Side-chain swaps in a nanobody against a bacterial UPF0033 domain-containing protein

Target sequence: MAECFIDVLGDICPIPNLKVQAALKQINPGDRIVLVTDHSCTVTTLKEDMSRKRMVMEVEELDHGIWKIIIHKPV

Starting nanobody (VHH): QLQLVESGGGLVQAGGSMRLSCAASGFLDTDIVGWHRQAPGKQRELVAKIYGDDTYYDDSVKGRFTISRDNTKNTVYLQMNSLKVEDTAVYYCAAIRRADYDVNPYWGQGTQVTVSS

The site on the UPF0033 protein spanned several strands and their adjoining loops. The nanobody's CDR1 and CDR2 met target F5, D7, L9 and G10, while CDR3 reached across to target E3, R32, L62 and K68. Framework residues added contacts with target L9, D63, H64 and I66. Numbering is sequential along each chain and follows no antibody scheme.

Every structure and effect on binding described here is a presumably reasonable guess from a structure prediction model, and none was measured. Each trial was built on and compared with the reference, meaning the best design up to that point, initially the starting nanobody. All swaps were in the binder.

Trial 1 made the swap Y101→I in CDR3, where the tyrosine lay against target E3 and R32. This was predicted to weaken binding greatly. The variant could not be placed reliably on the target, suggesting that the starting design depended on the ring to seat this loop.

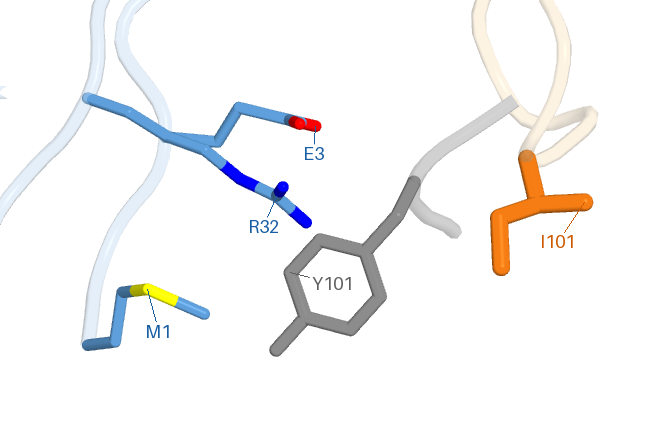
Y101→I overlaid on the reference pose near target E3 and R32, with the old side chain gray, the new one orange and target residues blue. In every panel, a dashed line is a polar contact in that particular model; only those that persist from model to model count as bonds in the text.

Trial 2 tested D100→G, removing a CDR3 aspartate that only grazed target E3. Predicted binding weakened. The glycine found no lasting contact, and the pose shifted: binder I32 left target F5 and D7 for L9, binder L46 lost target L9, and binder K49 gained bonds to target D38 and H39. A more flexible loop may have let the nanobody slide.

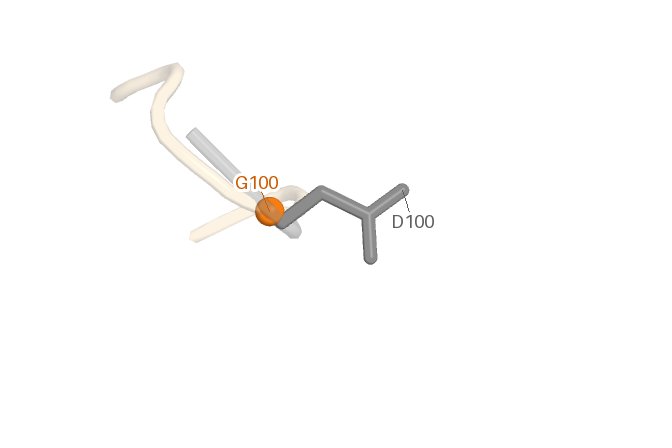
D100→G, with the earlier binder overlaid on the variant's pose and no target residue near enough to draw.

Trial 3 combined D100→G with Y51→T in CDR2, where the tyrosine rested on target D7. The pair was predicted to strengthen binding greatly and became the reference. Both new residues only brushed the target, but binder R98 gained a salt bridge to target E3, and binder Y101 gained contact with target V34 and a backbone hydrogen bond to target K68. Since the glycine alone had been unfavorable, the threonine mattered, either by itself or in partnership with it. Its smaller size perhaps allowed CDR3 to settle closer.

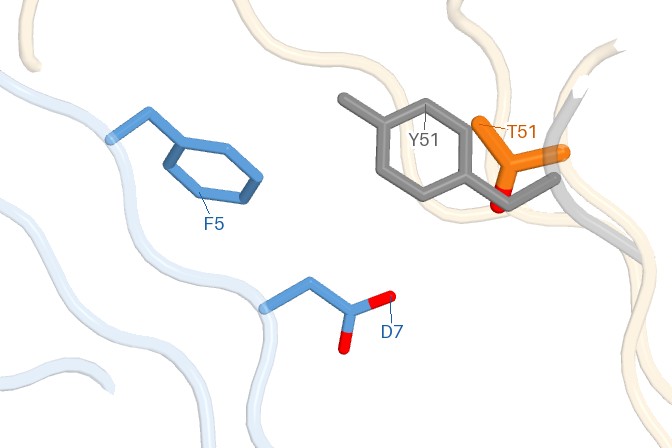
Y51→T beside target F5 and D7.

In trial 4, R98→H replaced the CDR3 arginine that paired with target E3 and leaned on target F5. The swap was predicted to strengthen binding and was carried forward. Histidine gave up the salt bridge but kept F5, while binder I96 gained contact with target L9 and binder Y101 formed a hydrogen bond to target R32. A compact ring may have suited the loop better than a long, charged chain.

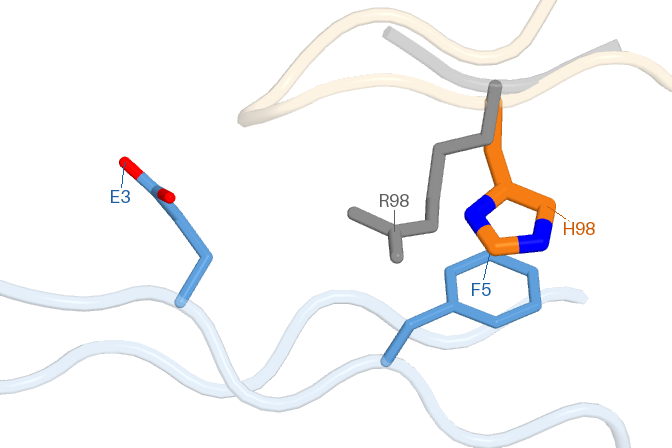
R98→H with target E3 and F5.

Trial 5 introduced P105→L at a CDR3 proline that touched target L62. Predicted binding was essentially unchanged, so proline stayed. Leucine reached target L62, D63 and I66, but binder I96 lost target L9, and the gain and loss may have cancelled.

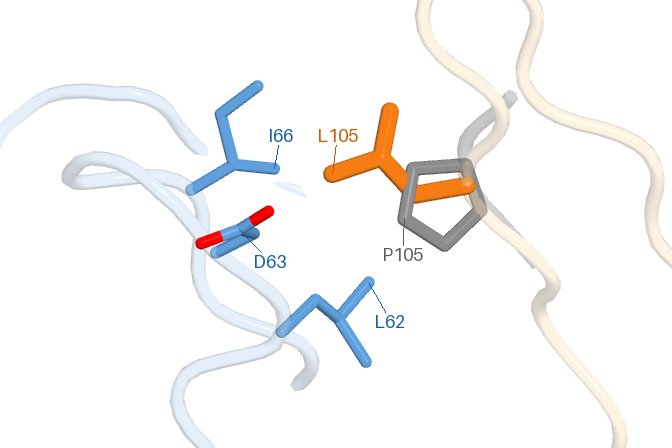
P105→L among target L62, D63 and I66.

Trial 6 put a charge at the same contact with target L62, using P105→D. A large weakening of binding was predicted, and no dependable pose emerged. A carboxylate would probably be poorly accommodated beside the target's hydrophobic L62 and I66 and acidic D63.

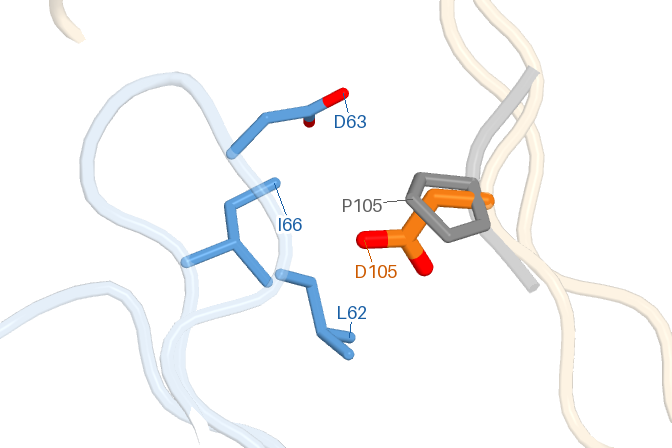
P105→D overlaid on the reference pose, with target L62, D63 and I66.

Trial 7, H98→F, changed the ring lying against target F5. It was predicted to weaken binding. Phenylalanine still met F5, so the contacts did not explain the difference, though histidine's smaller size or polarity may have mattered.

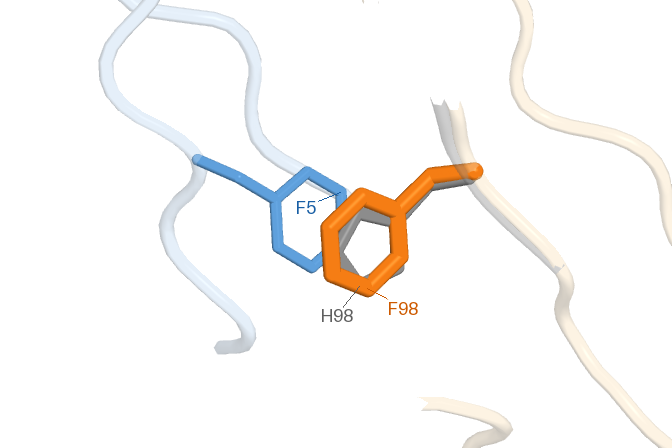
H98→F next to target F5.

Trial 8 applied Y101→I to a reference now carrying T51, G100 and H98. Here the tyrosine touched target E3, R32 and V34, with a hydrogen bond to R32 and another from its backbone to target K68. The swap was predicted to strengthen binding and joined the reference. Isoleucine let go of R32, kept the other contacts and reached target I70, plausibly because a branched aliphatic chain suited the V34 and I70 patch. The contrast with trial 1 suggests that the intervening swaps had positioned the loop to use it.

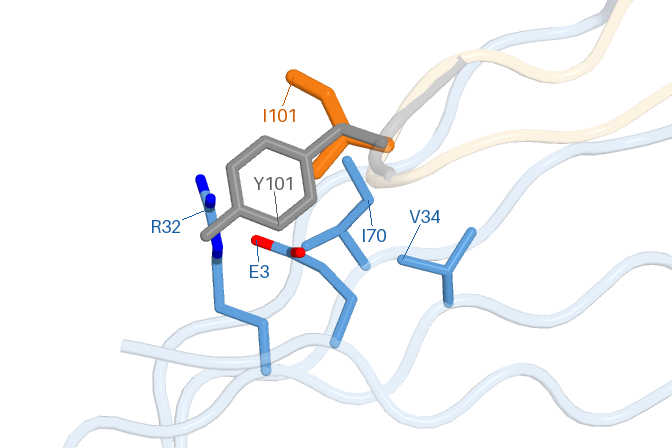
Y101→I with target E3, R32, V34 and I70.

Trial 9 paired H98→F, at the contact with target F5, with A99→R at a CDR3 position that had no regular partner. Together they were predicted to weaken binding. Phenylalanine stayed on F5, and arginine found nothing to hold. The result echoed trial 7, although the arginine's share could not be separated.

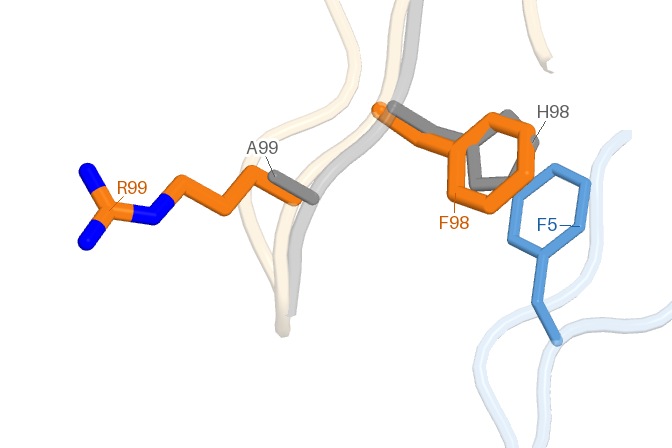
H98→F and A99→R, shown with target F5.

In trial 10, H98→L offered target F5 an aliphatic chain in place of the histidine ring. Binding was predicted to weaken. Leucine maintained that contact and binder V103 gained target V36, but framework W107 lost its hydrogen bond to target D63. Hydrophobic contact with F5 apparently was not all that histidine supplied.

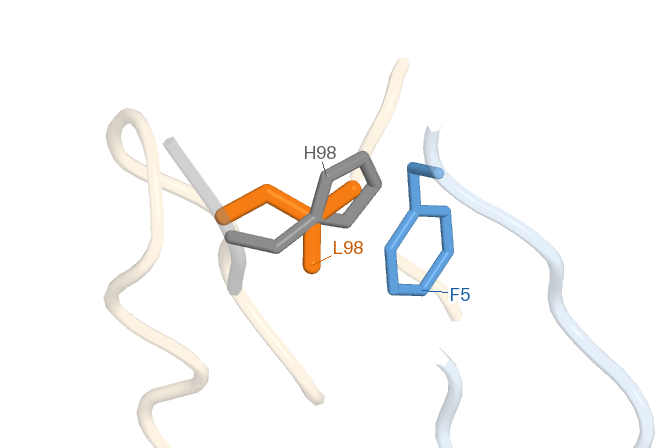
H98→L beside target F5.

Trial 11 made the swap D102→W at a CDR3 aspartate with no persistent target contact. The prediction for binding hardly moved, and the reference stood. Tryptophan also failed to engage the target, so its bulk probably remained in solvent.

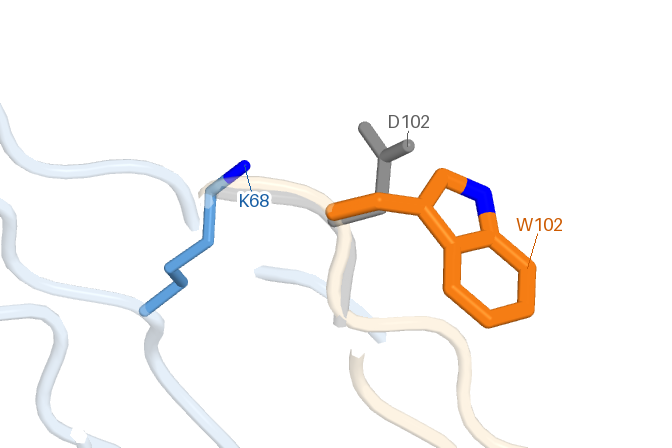
D102→W near target K68.

Trial 12 combined G100→K with I101→Y. The glycine had skimmed target E3 and V34, while the isoleucine sat against both and against target I70. The combination was predicted to weaken binding. Lysine lay against E3, tyrosine traded I70 for target R32, and binder V103 picked up target V36. Losing I70 was a plausible cause given trial 8, but the lysine may also have contributed.

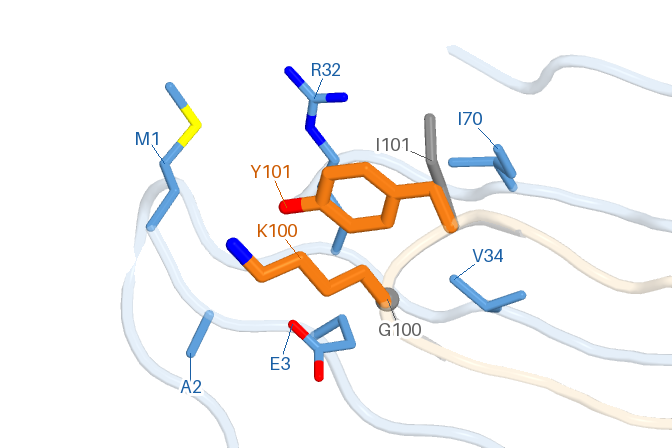
G100→K and I101→Y, with target residues including E3, R32, V34 and I70.

Trial 13 made two CDR2 swaps, K49→Q and Y56→R. The lysine had formed a salt bridge with target D7, touched target L9 and hydrogen-bonded to its backbone. The tyrosine had covered target G10 and bonded to its backbone. Binding was predicted to weaken sharply, and the nanobody had no reliable placement. Loss of the salt bridge was a likely reason, though this trial could not divide the effect between the swaps.

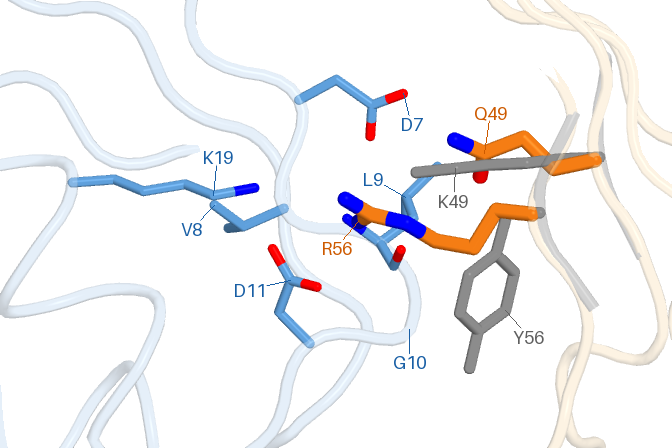
K49→Q and Y56→R overlaid on the reference pose, with target residues including D7, L9 and G10.

Trial 14, Y56→F, removed only the hydroxyl that bonded to the backbone of target G10. Predicted binding held about level, and the swap was not kept. The ring still rested on G10, implying that the hydrogen bond added little.

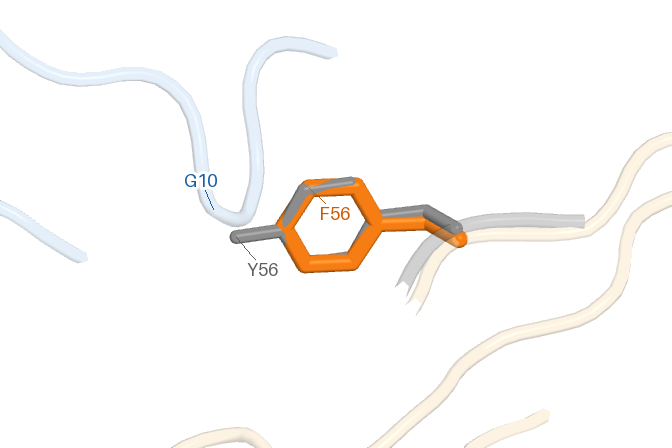
Y56→F at target G10.

Trial 15 tried Y56→H at the same contact with target G10. It was predicted neither to strengthen nor to weaken binding appreciably, so tyrosine remained. Histidine also touched G10 without the hydrogen bond, suggesting that various flat rings could cover this glycine.

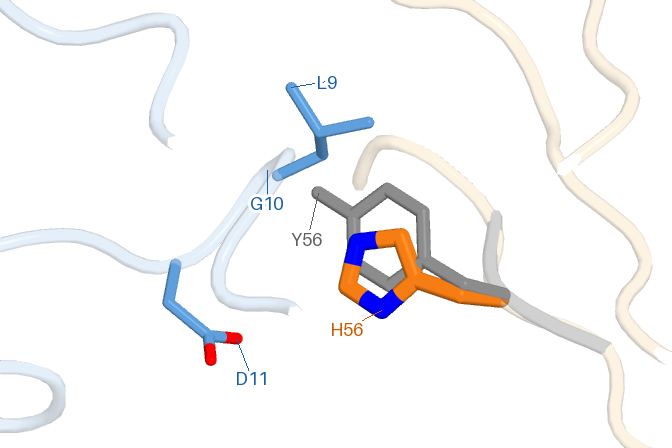
Y56→H alongside target L9, G10 and D11.

In trial 16, P105→H replaced the proline resting on target L62. The swap was predicted to weaken binding. Histidine met target I66 instead, and framework R44 and W107 both lost target H64, although W107 gained packing against target D63. The polar ring may have displaced this edge of the interface.

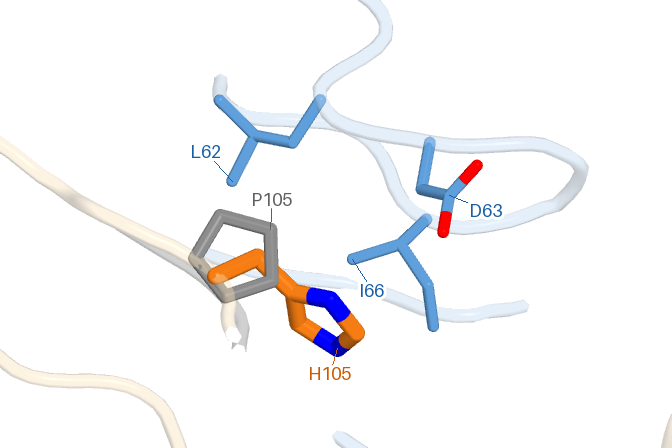
P105→H with target L62, D63 and I66.

Trial 17 used K49→L alone, replacing the lysine that bonded to target D7 and the backbone of target L9. Predicted binding weakened severely, with no trustworthy pose. Leucine could offer hydrocarbon contact but neither polar bond, which pointed to the charged amine as the important feature.

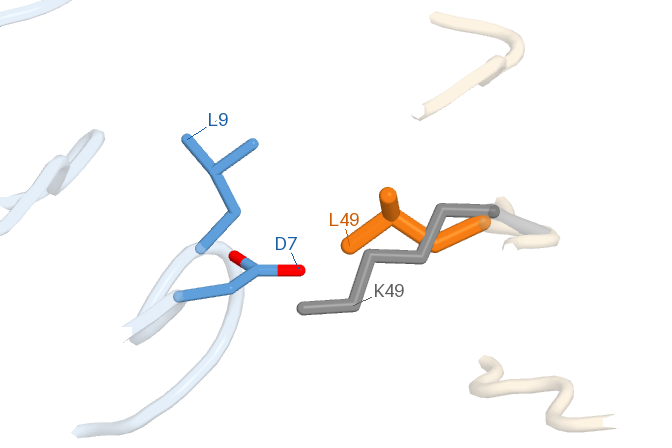
K49→L overlaid on the reference pose near target D7 and L9.

Trial 18 introduced V103→Q in CDR3, where valine nestled against target L62 and K68. This was predicted to weaken binding by a wide margin. Glutamine instead hydrogen-bonded to target E3 and touched target F5, while binder I101 lost target E3 and V34 and binder W107 lost its bond to target D63. The longer, polar chain seemed to find partners at its neighbors' expense.

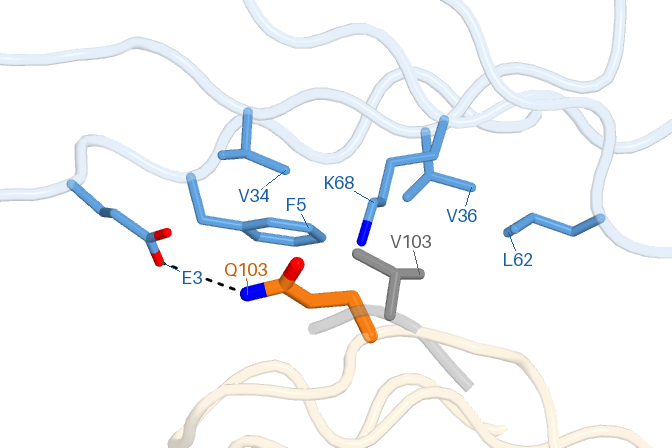
V103→Q, with target residues including E3, F5, L62 and K68.

Trial 19 joined A99→Y, at an alanine without a steady partner, to I101→T, at the isoleucine on target E3, V34 and I70. Binding was predicted to stay about the same, leaving the reference in place. Tyrosine made no lasting contact, while threonine preserved all of isoleucine's contacts and added target R32. Their shared branched shape may have counted for more than hydrophobicity.

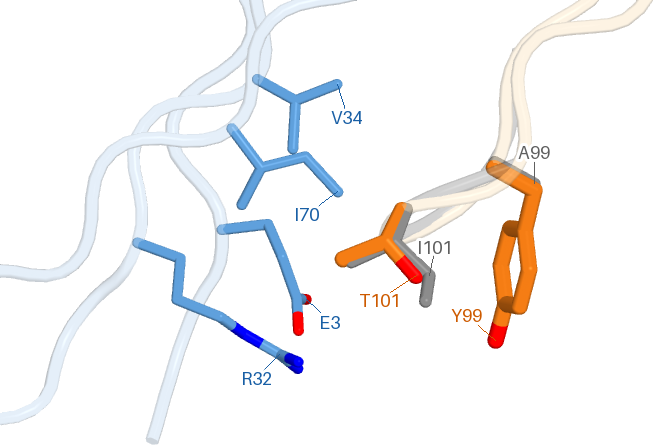
A99→Y and I101→T with target E3, R32, V34 and I70.

The best design overall came from trial 8 and carried Y51→T, R98→H, D100→G and Y101→I. It was predicted to bind much more strongly than the starting nanobody, with a confidently modelled interface.

Final sequence: QLQLVESGGGLVQAGGSMRLSCAASGFLDTDIVGWHRQAPGKQRELVAKITGDDTYYDDSVKGRFTISRDNTKNTVYLQMNSLKVEDTAVYYCAAIRHAGIDVNPYWGQGTQVTVSS

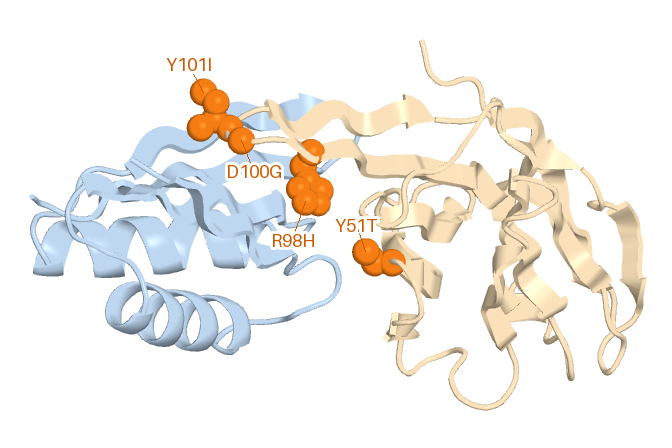
The whole final complex, with the target pale blue, the binder pale orange and side chains that differ from the start as orange spheres.

Around target D7, L9 and G10, the predictions favored a binder with lysine at 49 and a ring at 56, where tyrosine, phenylalanine and histidine served about equally. They also favored threonine at 51 together with glycine at 100. In CDR3 they preferred histidine at 98 against target F5, valine at 103 against target L62 and K68, and nonpolar proline or leucine at 105. With the other retained swaps in place, binder position 101 did best with a compact, branched side chain reaching target V34 and I70. Binder I32, R44, L46, I96 and W107 completed the interface but were never varied, and added bulk at 99 or 102 showed no benefit.

The predictions argued against removing the binder's charge at 49, putting glutamine at 103, placing aspartate or histidine at 105, or exchanging H98 for phenylalanine or leucine. They also disfavored introducing G100 or I101 alone into the starting nanobody, since each appeared in a better design only alongside other swaps.